Interviewer: The target is a CsbD-like domain-containing protein from Chloroflexota, possibly just one domain of it, and the binder is an antibody Fv.

Target: MNYDILRDKWDQVQGELMKWWERLNDDDLQRIDGSSDELARLLQERYGYSQQEALFQIDEFLEKTEAKLHLLQQQR

Starting design: VH: QVQLVQSGAEVKKPGSSVKVSCKASGGTFSRSVIIWVRQAPGQGLEWMGRIITKFDLTNYAQKFQGRVTITADKSTTTAYMELSSLRSEDTAVYYCARNDLRKPHGGIEDWGQGTLVTVSS VL: DIQMTQSPSTLSASVGDRVTITCRASQSAGSDLAWYQQKPGKAPKLLIYKASSLQSGVPSRFSGSGSGTEFTLTISSLQPDDFATYYCQQGYGQTQTFGQGTKLEIK

Predicted starting complex, target first:
């Protein structure tokens, strides 16, 4: 069974996707539906990245978005 | 420094399967791209597939789709490659190799020692 | 899968020669192209990544160029240690195919 870390965190992070990647739209979010493979394919299509570069950026997105959300909760 | 240590040589009969292990030490396994490459005697390098461990995402060369399965176990920092329905032309040295996910344009720097798989009737 | 075709398959040259090996992709690989050197009985050694970037510890007589579908590895002054087989590899796609190899022989 293939574990997908983006799918695990999807409810938490999907609202930040279009801020990180402005060429993505709401229809894209539904296509992605927490699939890191689909997000990587879209990043390749819209930005011309290789798959590995797209996956590197997804890793960065997850790390920094989680840190941002955690920090905002502490400031409440 | 990353080190990759592979399981030992194997002799197999046609129609069987082989599963080669690749134990990684050093570096961060959770951000590894583990790649499998084979080389038949006197022949060139042949890319078989990879696993991006962070995402448990695999890609296979079209030639091997349906016969190869690549997996990773993060708790033991070990990757596996299983090739089924073996034929004599699958006789080769099988390498595991590693790239860092954070270096998406880097080439393959770290290679295992290779595992000879011989398929004979 | 992107097919990679190297030329020539075998190249004979003398110490001191400038040699050039070409790799052609069946579709664009952008700049995601690596070159490797392999000696008998050993794993490949990375020489060039991202088409033209020299890997740390590789002598400066090695250089790479190209983008898209055509790429070149050049050795500006061939040394005895350079007798080996050379492979290109594209890294753009979901699969990262190798060229068939070029055997560099001392004339």
């Amino acid at each position: 069974m293939n574990y997908d870390i983006l799918r695990d965190k999807w409810d938490q992070v999907q609202g930040e996707l279009m801020k990180w990647w402005e060429r993505l739209n709401d229809d894209d979010l539904q296509r992605i539906d927490g699939s890191s493979d689909e997000l990587a394919r879209l990043l390749q299509e819209r930005y011309g990245y290789s798959q590995q570069e797209a996956l590197f950026q997804i890793d960065e997105f997850l790390e920094k978005t989680e840190a941002k959300l955690h920090l905002l909760q502490q400031q409440r | 420094q990353v080190q990759l240590v592979q399981s030992g040589a194997e002799v197999k009969k046609p129609g069987s399967s082989v599963k080669v292990s690749c134990k990684a030490s050093g570096g961060t396994f959770s951000r590894s791209v583990i790649i499998w490459v084979r080389q038949a005697p006197g022949q060139g390098l042949e890319w078989m597939g990879r696993i991006i461990t962070k995402f448990d995402l695999t890609n296979y060369a079209q030639k091997f789709q349906g016969r190869v399965t690549i997996t990773a176990d993060k708790s033991t920092t070990t990757a596996y490659m299983e090739l089924s329905s073996l034929r004599s032309e699958d006789t080769a040295v099988y390498y595991c190799a590693r790239n860092d996910l954070r270096k998406p344009h880097g080439g393959i720097e770290d290679w295992g020692q290779g595992t000879l798989v011989t398929v004979s009737s | 899968d992107i097919q990679m075709t190297q030329s020539p398959s075998t190249l004979s040259a003398s110490v001191g020669d400038r040699v050039t090996i070409t790799c052609r992709a069946s579709q664009s690989a952008g700049s995601d192209l690596a070159w490797y050197q392999q000696k008998p009985g050993k794993a490949p050694k990375l020489l060039i990544y991202k088409a033209s970037s020299l890997q740390s510890g590789v002598p400066s007589r090695f250089s790479g160029s190209g983008s898209g579908t055509e790429f070149t590895l050049t050795i500006s002054s061939l040394q005895p240690d350079d007798f080996a087989t050379y492979y290109c590899q594209q890294g753009y796609g979901q699969t990262q195919t190798f060229g068939q190899g070029t055997k560099l022989e001392i004339k």

Where does the antibody sit?

Designer: On a mostly helical surface. The target's Ile5, Leu55, Phe56 and Ile58 offer hydrophobic contact, Asp37, Glu53, Asp59 and Glu63 supply negative charge, and Gln51 and Gln52 follow a loop running from Gly48 to Ser50. All structures and changes in binding here are computed, not measured.

Numbering is sequential along each chain. Antibody residues carry VH or VL, and unlabelled residues are the target's. Each step is compared with the reference, the best design so far.

Interviewer: The first step mutates VH isoleucine 52 to valine, in CDR-H2, where the isoleucine rests against Leu55. What happens?

Designer: Computed binding goes down sharply, and the variant cannot be placed reliably. Valine is only one carbon shorter, but that reach may be needed to meet Leu55.

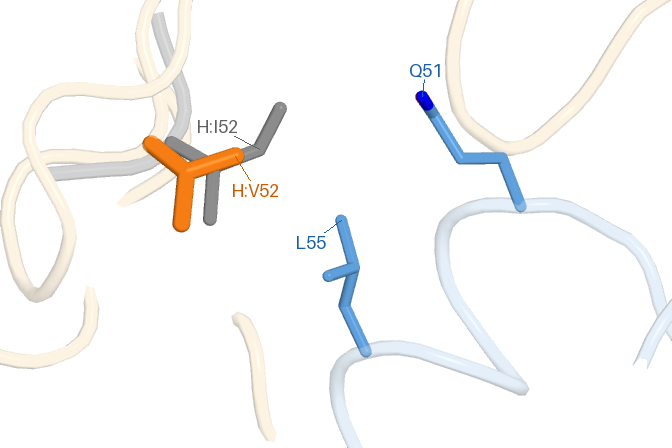
VH isoleucine 52 to valine, overlaid on the reference pose near Gln51 and Leu55, with the old side chain gray, the new one orange and target residues blue. Each close-up shows one of several predicted models, with close polar atoms joined by dashes; the text follows the consensus of the predictions, so the two can differ.

Interviewer: Next come VH leucine 101 to glycine, VH arginine 102 to histidine and VL tyrosine 92 to phenylalanine. The leucine touches Leu55 and Phe56, the arginine Phe56, and the tyrosine Ser50.

Designer: The variant is predicted to bind much worse, with no dependable pose. Glycine removes a hydrophobic side chain from CDR-H3, a plausible cause, but the mutations cannot be judged separately.

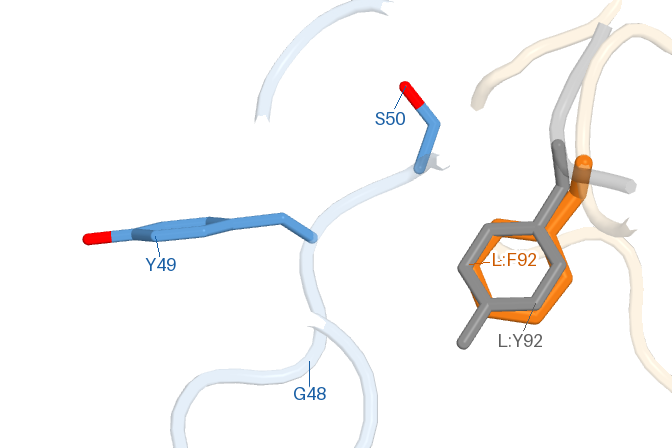
VL tyrosine 92 to phenylalanine, overlaid on the reference pose beside Gly48, Tyr49 and Ser50.

Interviewer: What about VH arginine 31 to lysine, VH lysine 54 to arginine and VL glycine 30 to arginine? VH Arg31 forms salt bridges with Asp59 and Glu63, VH Lys54 pairs with Asp59, and the glycine has no lasting contact.

Designer: That is computed to be strongly favorable and becomes the reference. Both VH positions keep their salt bridges, while VL Arg30 and VL Tyr92 gain hydrogen bonds to the Gly48 backbone. Gripping that loop and adding positive charge near an acidic surface may both help, though no single mutation can take the credit.

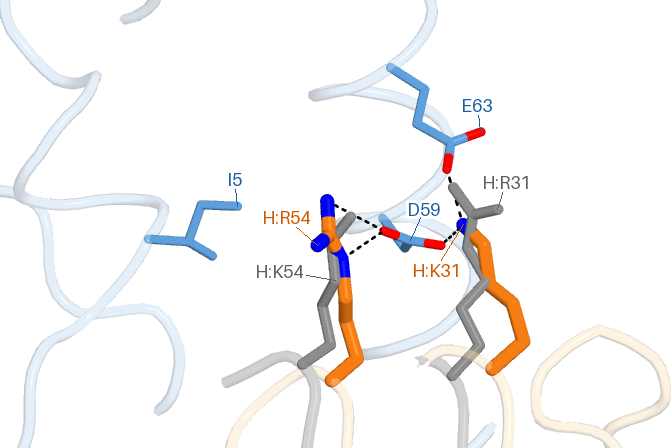
VH lysine 54 to arginine and VH arginine 31 to lysine, with Ile5, Asp59 and Glu63.

Interviewer: And VH leucine 101 to arginine, at the contact with Leu55 and Phe56?

Designer: Computed binding falls steeply, and no convincing complex emerges. Although the site is acidic, this patch is hydrophobic and probably accommodates a charge poorly.

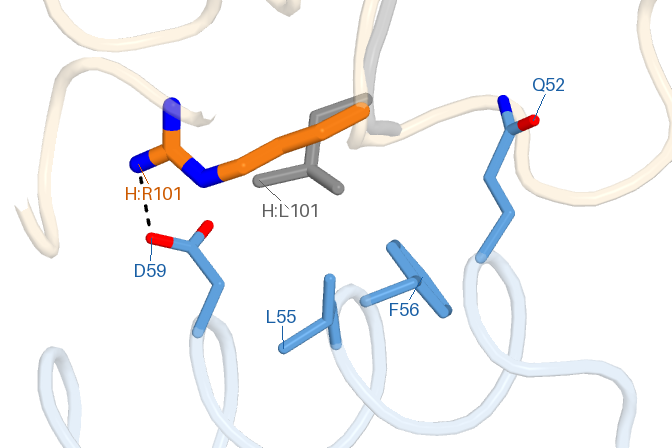
VH leucine 101 to arginine, with Gln52, Leu55, Phe56 and Asp59.

Interviewer: VH Phe55 nestles among Ile5, Ser36, Leu55, Ile58 and Asp59. How does VH phenylalanine 55 to leucine fare?

Designer: It is predicted to bind worse. The leucine keeps only Ile5, and the antibody shifts, making new contacts with Tyr3 and Asp37 while VH Pro104 leaves Gln52 and Phe56. Leucine seems too small to replace the broad ring.

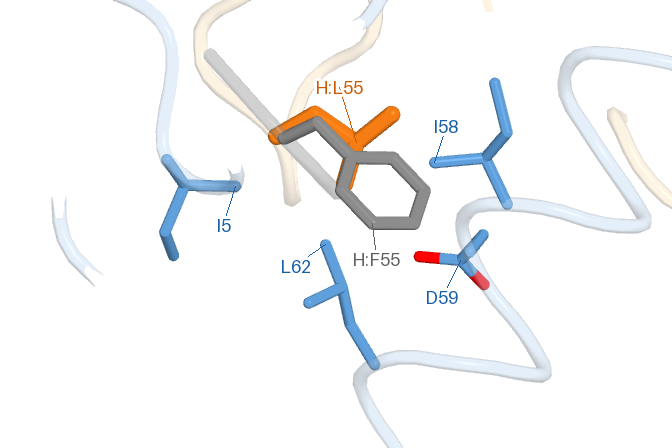
VH phenylalanine 55 to leucine, with the reference overlaid on the new pose, near Ile5, Ile58, Asp59 and Leu62.

Interviewer: In CDR-L3, take VL glutamine 94 to aspartate. The glutamine lies against Gln51.

Designer: Computed binding goes up, and this is the new reference. The aspartate retains Gln51 and hydrogen-bonds to Gln44, whose amide is a natural donor for a carboxylate. The VH Leu101 backbone also gains a hydrogen bond to Gln52, so better seating may contribute.

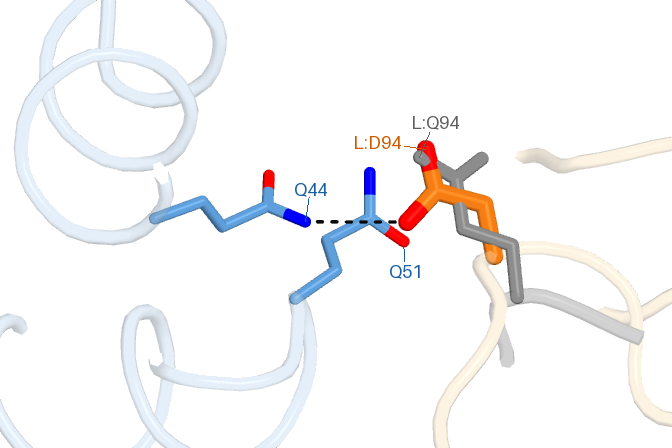
VL glutamine 94 to aspartate, with Gln44 and Gln51.

Interviewer: Besides that backbone bond, VH Leu101 now touches Leu55, Phe56 and Asp59. What does VH leucine 101 to alanine do?

Designer: It is computed to be very unfavorable. Alanine only grazes Phe56, and Gln52 trades its bonds to the CDR-H3 backbone for other partners. A methyl group apparently covers too little of the hydrophobic patch.

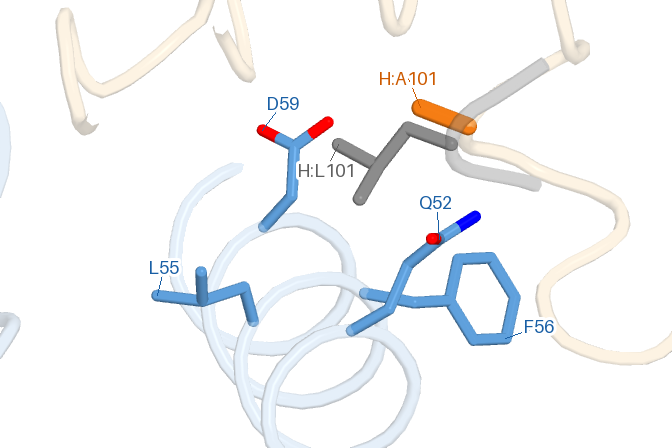
VH leucine 101 to alanine, with Gln52, Leu55, Phe56 and Asp59.

Interviewer: And VH leucine 101 to arginine, giving up those same contacts, now with VL Asp94 present?

Designer: Again it is predicted to bind far worse, without a reliable pose. Together with alanine, this suggests the position needs both bulk and nonpolar character.

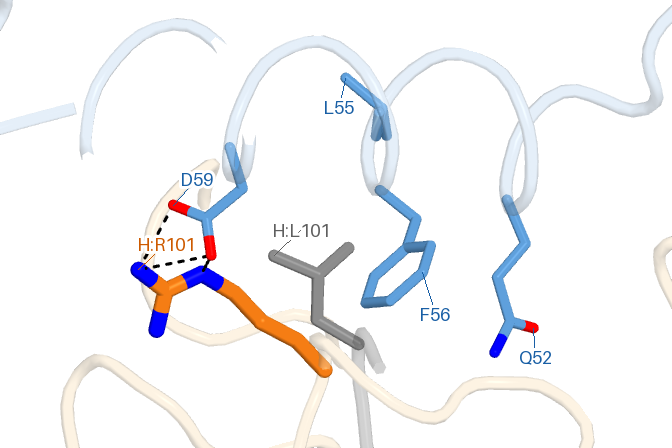
VH leucine 101 to arginine, shown with Gln52, Leu55, Phe56 and Asp59.

Interviewer: Now combine VH threonine 28 to serine, VH phenylalanine 55 to leucine and VH aspartate 56 to glycine. The threonine makes no regular contact, the ring sits between Ile5 and Leu55, and the aspartate brushes Tyr3.

Designer: Computed binding drops a long way. The leucine reaches just Ile5 and Asp59, and the pose moves, gaining a salt bridge to Glu60 but losing hydrogen bonds to Gln51 and Gln52. The missing ring is a likely contributor, given leucine's earlier result alone.

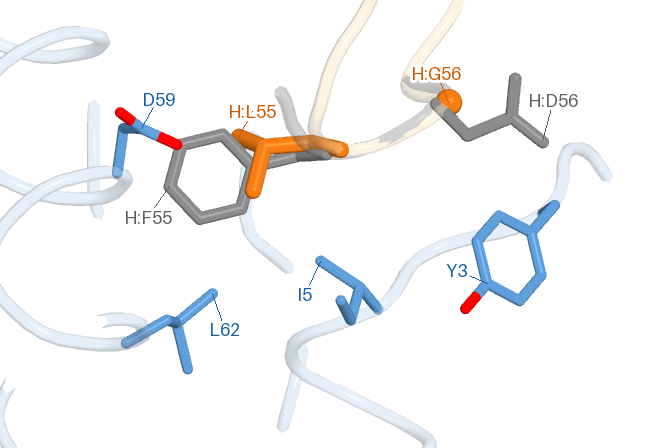
VH phenylalanine 55 to leucine and VH aspartate 56 to glycine, with the reference overlaid on the new pose, near Tyr3, Ile5, Asp59 and Leu62.

Interviewer: Another step has VH phenylalanine 55 to alanine, VH leucine 57 to isoleucine and VL aspartate 94 to tyrosine. The ring occupies its usual pocket, the leucine touches Asp37 and Leu55, and the aspartate engages Gln44 and Gln51.

Designer: The set is computed to be highly unfavorable. The alanine makes no lasting contact, the isoleucine keeps only Leu55, and the tyrosine preserves both glutamine contacts. Vacating the pocket looks the likeliest cost, though it is not isolated here.

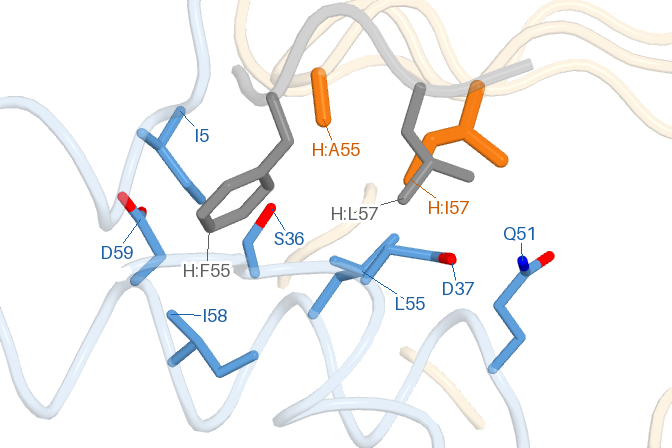
VH phenylalanine 55 to alanine and VH leucine 57 to isoleucine, with Ile5, Ser36, Asp37, Leu55 and Ile58.

Interviewer: What of VH phenylalanine 55 to tyrosine, VH leucine 57 to valine and VL glutamine 96 to arginine? The VH residues start with those same contacts, and the glutamine skims Gln52.

Designer: The design is predicted to bind much worse. Tyrosine keeps the ring's contacts and adds a hydrogen bond to Asp59, valine trades Asp37 for Gln51, and arginine still only skims Gln52. However, VL loses its hold on Gly48 and Ser50, which may outweigh the new bond. Which mutation causes that is unclear.

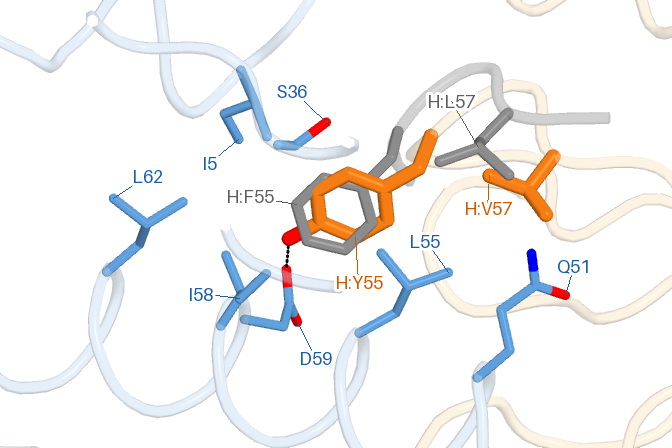
VH phenylalanine 55 to tyrosine and VH leucine 57 to valine, with Ile5, Gln51, Leu55, Ile58 and Asp59.

Interviewer: How about VH phenylalanine 55 to leucine alone, in the current reference? The ring still spans Ile5, Ser36, Leu55, Ile58 and Asp59.

Designer: Computed binding goes down heavily. Leucine holds only Ile5 and Asp59, and CDR-H3 loses some of its contact with Gln52. Hydrophobicity alone appears insufficient without the ring's size and shape.

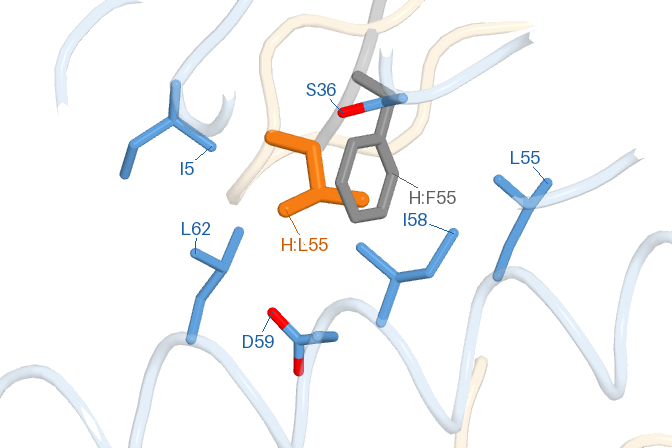
VH phenylalanine 55 to leucine, with Ile5, Ser36, Leu55, Ile58, Asp59 and Leu62.

Interviewer: VH Arg50 hydrogen-bonds to Gln51. What follows from VH arginine 50 to aspartate?

Designer: That is computed to be unfavorable. The aspartate no longer engages the target, and the CDR-H3 backbone bonds to Gln52 disappear too. It is probably too short, and its charge may be unwelcome on this acidic face.

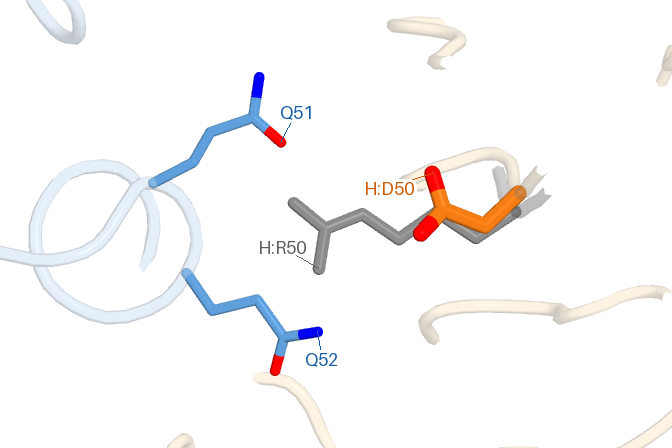
VH arginine 50 to aspartate, with Gln51 and Gln52.

Interviewer: Consider VH arginine 50 to tyrosine, VH aspartate 56 to valine and VH proline 104 to tyrosine. The arginine bonds to Gln51, the aspartate brushes Tyr3, and the proline lies against Gln52, Glu53 and Phe56.

Designer: Together they are predicted to bind far worse. VH Tyr50 keeps the Gln51 bond, and the valine is out of contact. VH Tyr104 bonds to Ser50 but gives up Phe56, while VH His105 loses Glu53. Removing proline's rigidity may reshape CDR-H3, though the other mutations could share the blame.

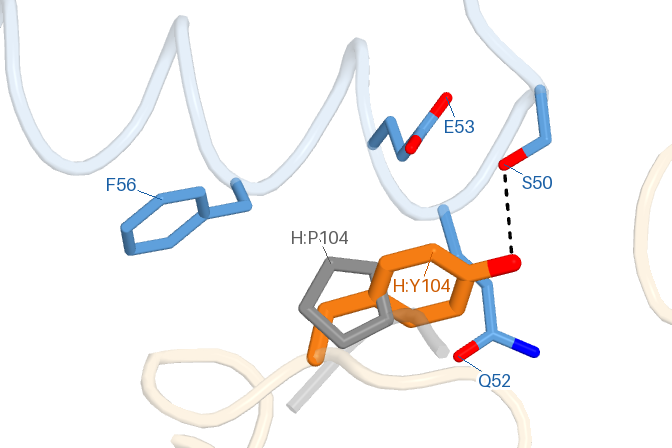
VH proline 104 to tyrosine, with Ser50, Gln52, Glu53 and Phe56.

Interviewer: And VH leucine 57 to arginine, where the leucine meets Asp37 and Leu55?

Designer: Computed binding is essentially unchanged, so the reference stays. Arginine forms a salt bridge with Asp37 and touches Gln51 and Leu55, while VH His105 loses some contact with Glu53. The cost of taking those charges out of water may cancel the benefit of pairing them.

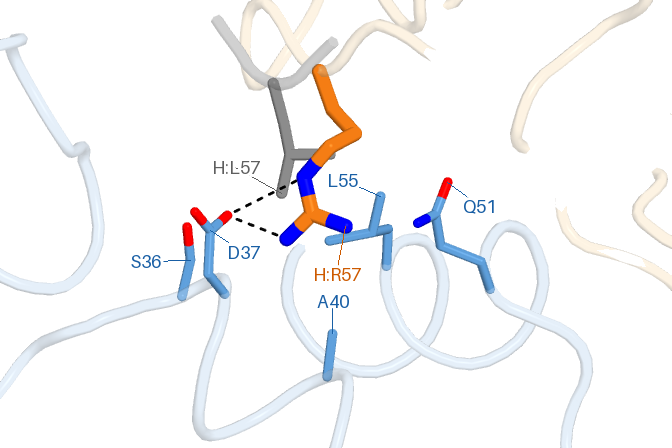
VH leucine 57 to arginine, with Ser36, Asp37, Ala40, Gln51 and Leu55.

Interviewer: Then there are VH leucine 57 to proline, VH arginine 102 to glutamine and VL tyrosine 92 to glutamate. The leucine contacts Asp37 and Leu55, the arginine Phe56, and the tyrosine Gly48 and Ser50.

Designer: The combination is computed to be strongly unfavorable, and its placement is uncertain. Proline could distort CDR-H2, and the other mutations make the antibody more negative against an acidic site, but these effects cannot be separated.

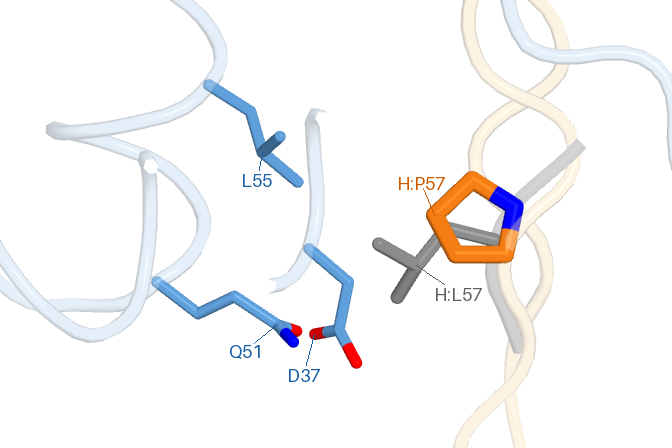
VH leucine 57 to proline, overlaid on the reference pose near Asp37, Gln51 and Leu55.

Interviewer: In this reference, VL Arg30 bonds to the Gly48 backbone and forms a salt bridge with Glu53. What about VL arginine 30 to tyrosine?

Designer: Computed binding goes down steeply, leaving no trustworthy pose. Tyrosine cannot supply the salt bridge. Since the starting design has a clear pose with glycine here, the ring may also fit badly.

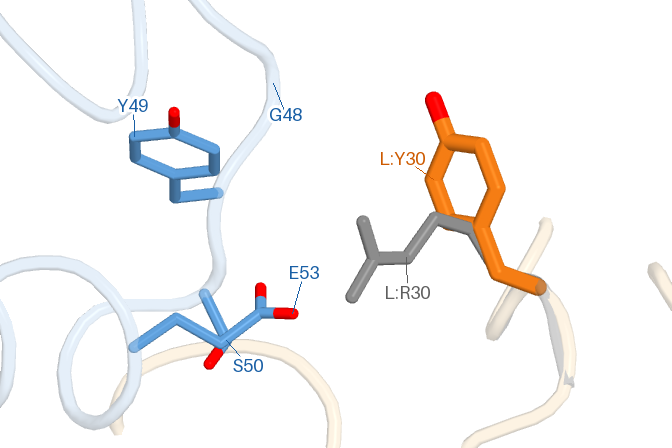
VL arginine 30 to tyrosine, overlaid on the reference pose beside Gly48, Tyr49, Ser50 and Glu53.

Interviewer: Which design comes out best overall?

Designer: The one carrying VH arginine 31 to lysine, VH lysine 54 to arginine, VL glycine 30 to arginine and VL glutamine 94 to aspartate. It is predicted to bind far better than the start, with a confidently modelled interface.

Final design: VH: QVQLVQSGAEVKKPGSSVKVSCKASGGTFSKSVIIWVRQAPGQGLEWMGRIITRFDLTNYAQKFQGRVTITADKSTTTAYMELSSLRSEDTAVYYCARNDLRKPHGGIEDWGQGTLVTVSS VL: DIQMTQSPSTLSASVGDRVTITCRASQSARSDLAWYQQKPGKAPKLLIYKASSLQSGVPSRFSGSGSGTEFTLTISSLQPDDFATYYCQQGYGDTQTFGQGTKLEIK

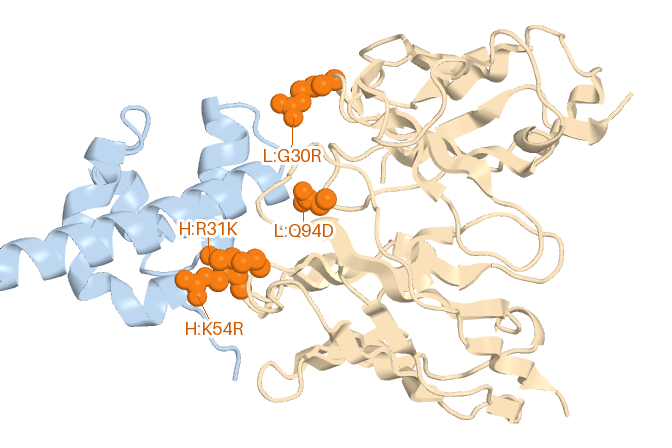
The whole final complex, with the target pale blue, the antibody pale orange and side chains that differ from the start as orange spheres.

Interviewer: So what does this target want from a binder?

Designer: The predictions favor full-sized hydrophobic side chains at the center: VH Phe55 among Ile5, Leu55 and Ile58, VH Ile52 against Leu55, and VH Leu101 across Leu55 and Phe56. Around them, they favor positive residues at VH 31 and 54 facing the Asp59 and Glu63 patch, and VL Arg30 reaching Glu53 and the Gly48 backbone. VH Arg50 supplies a long hydrogen-bond donor for Gln51, and VL Asp94 an acceptor for Gln44. VH 57 tolerates either leucine or arginine.

They disfavor shrinking the central side chains or putting arginine at VH 101, aspartate at VH 50 or tyrosine at VL 30. An extra hydrogen bond or salt bridge does not guarantee a predicted gain, especially if CDR-H3 or VL loses its hold elsewhere.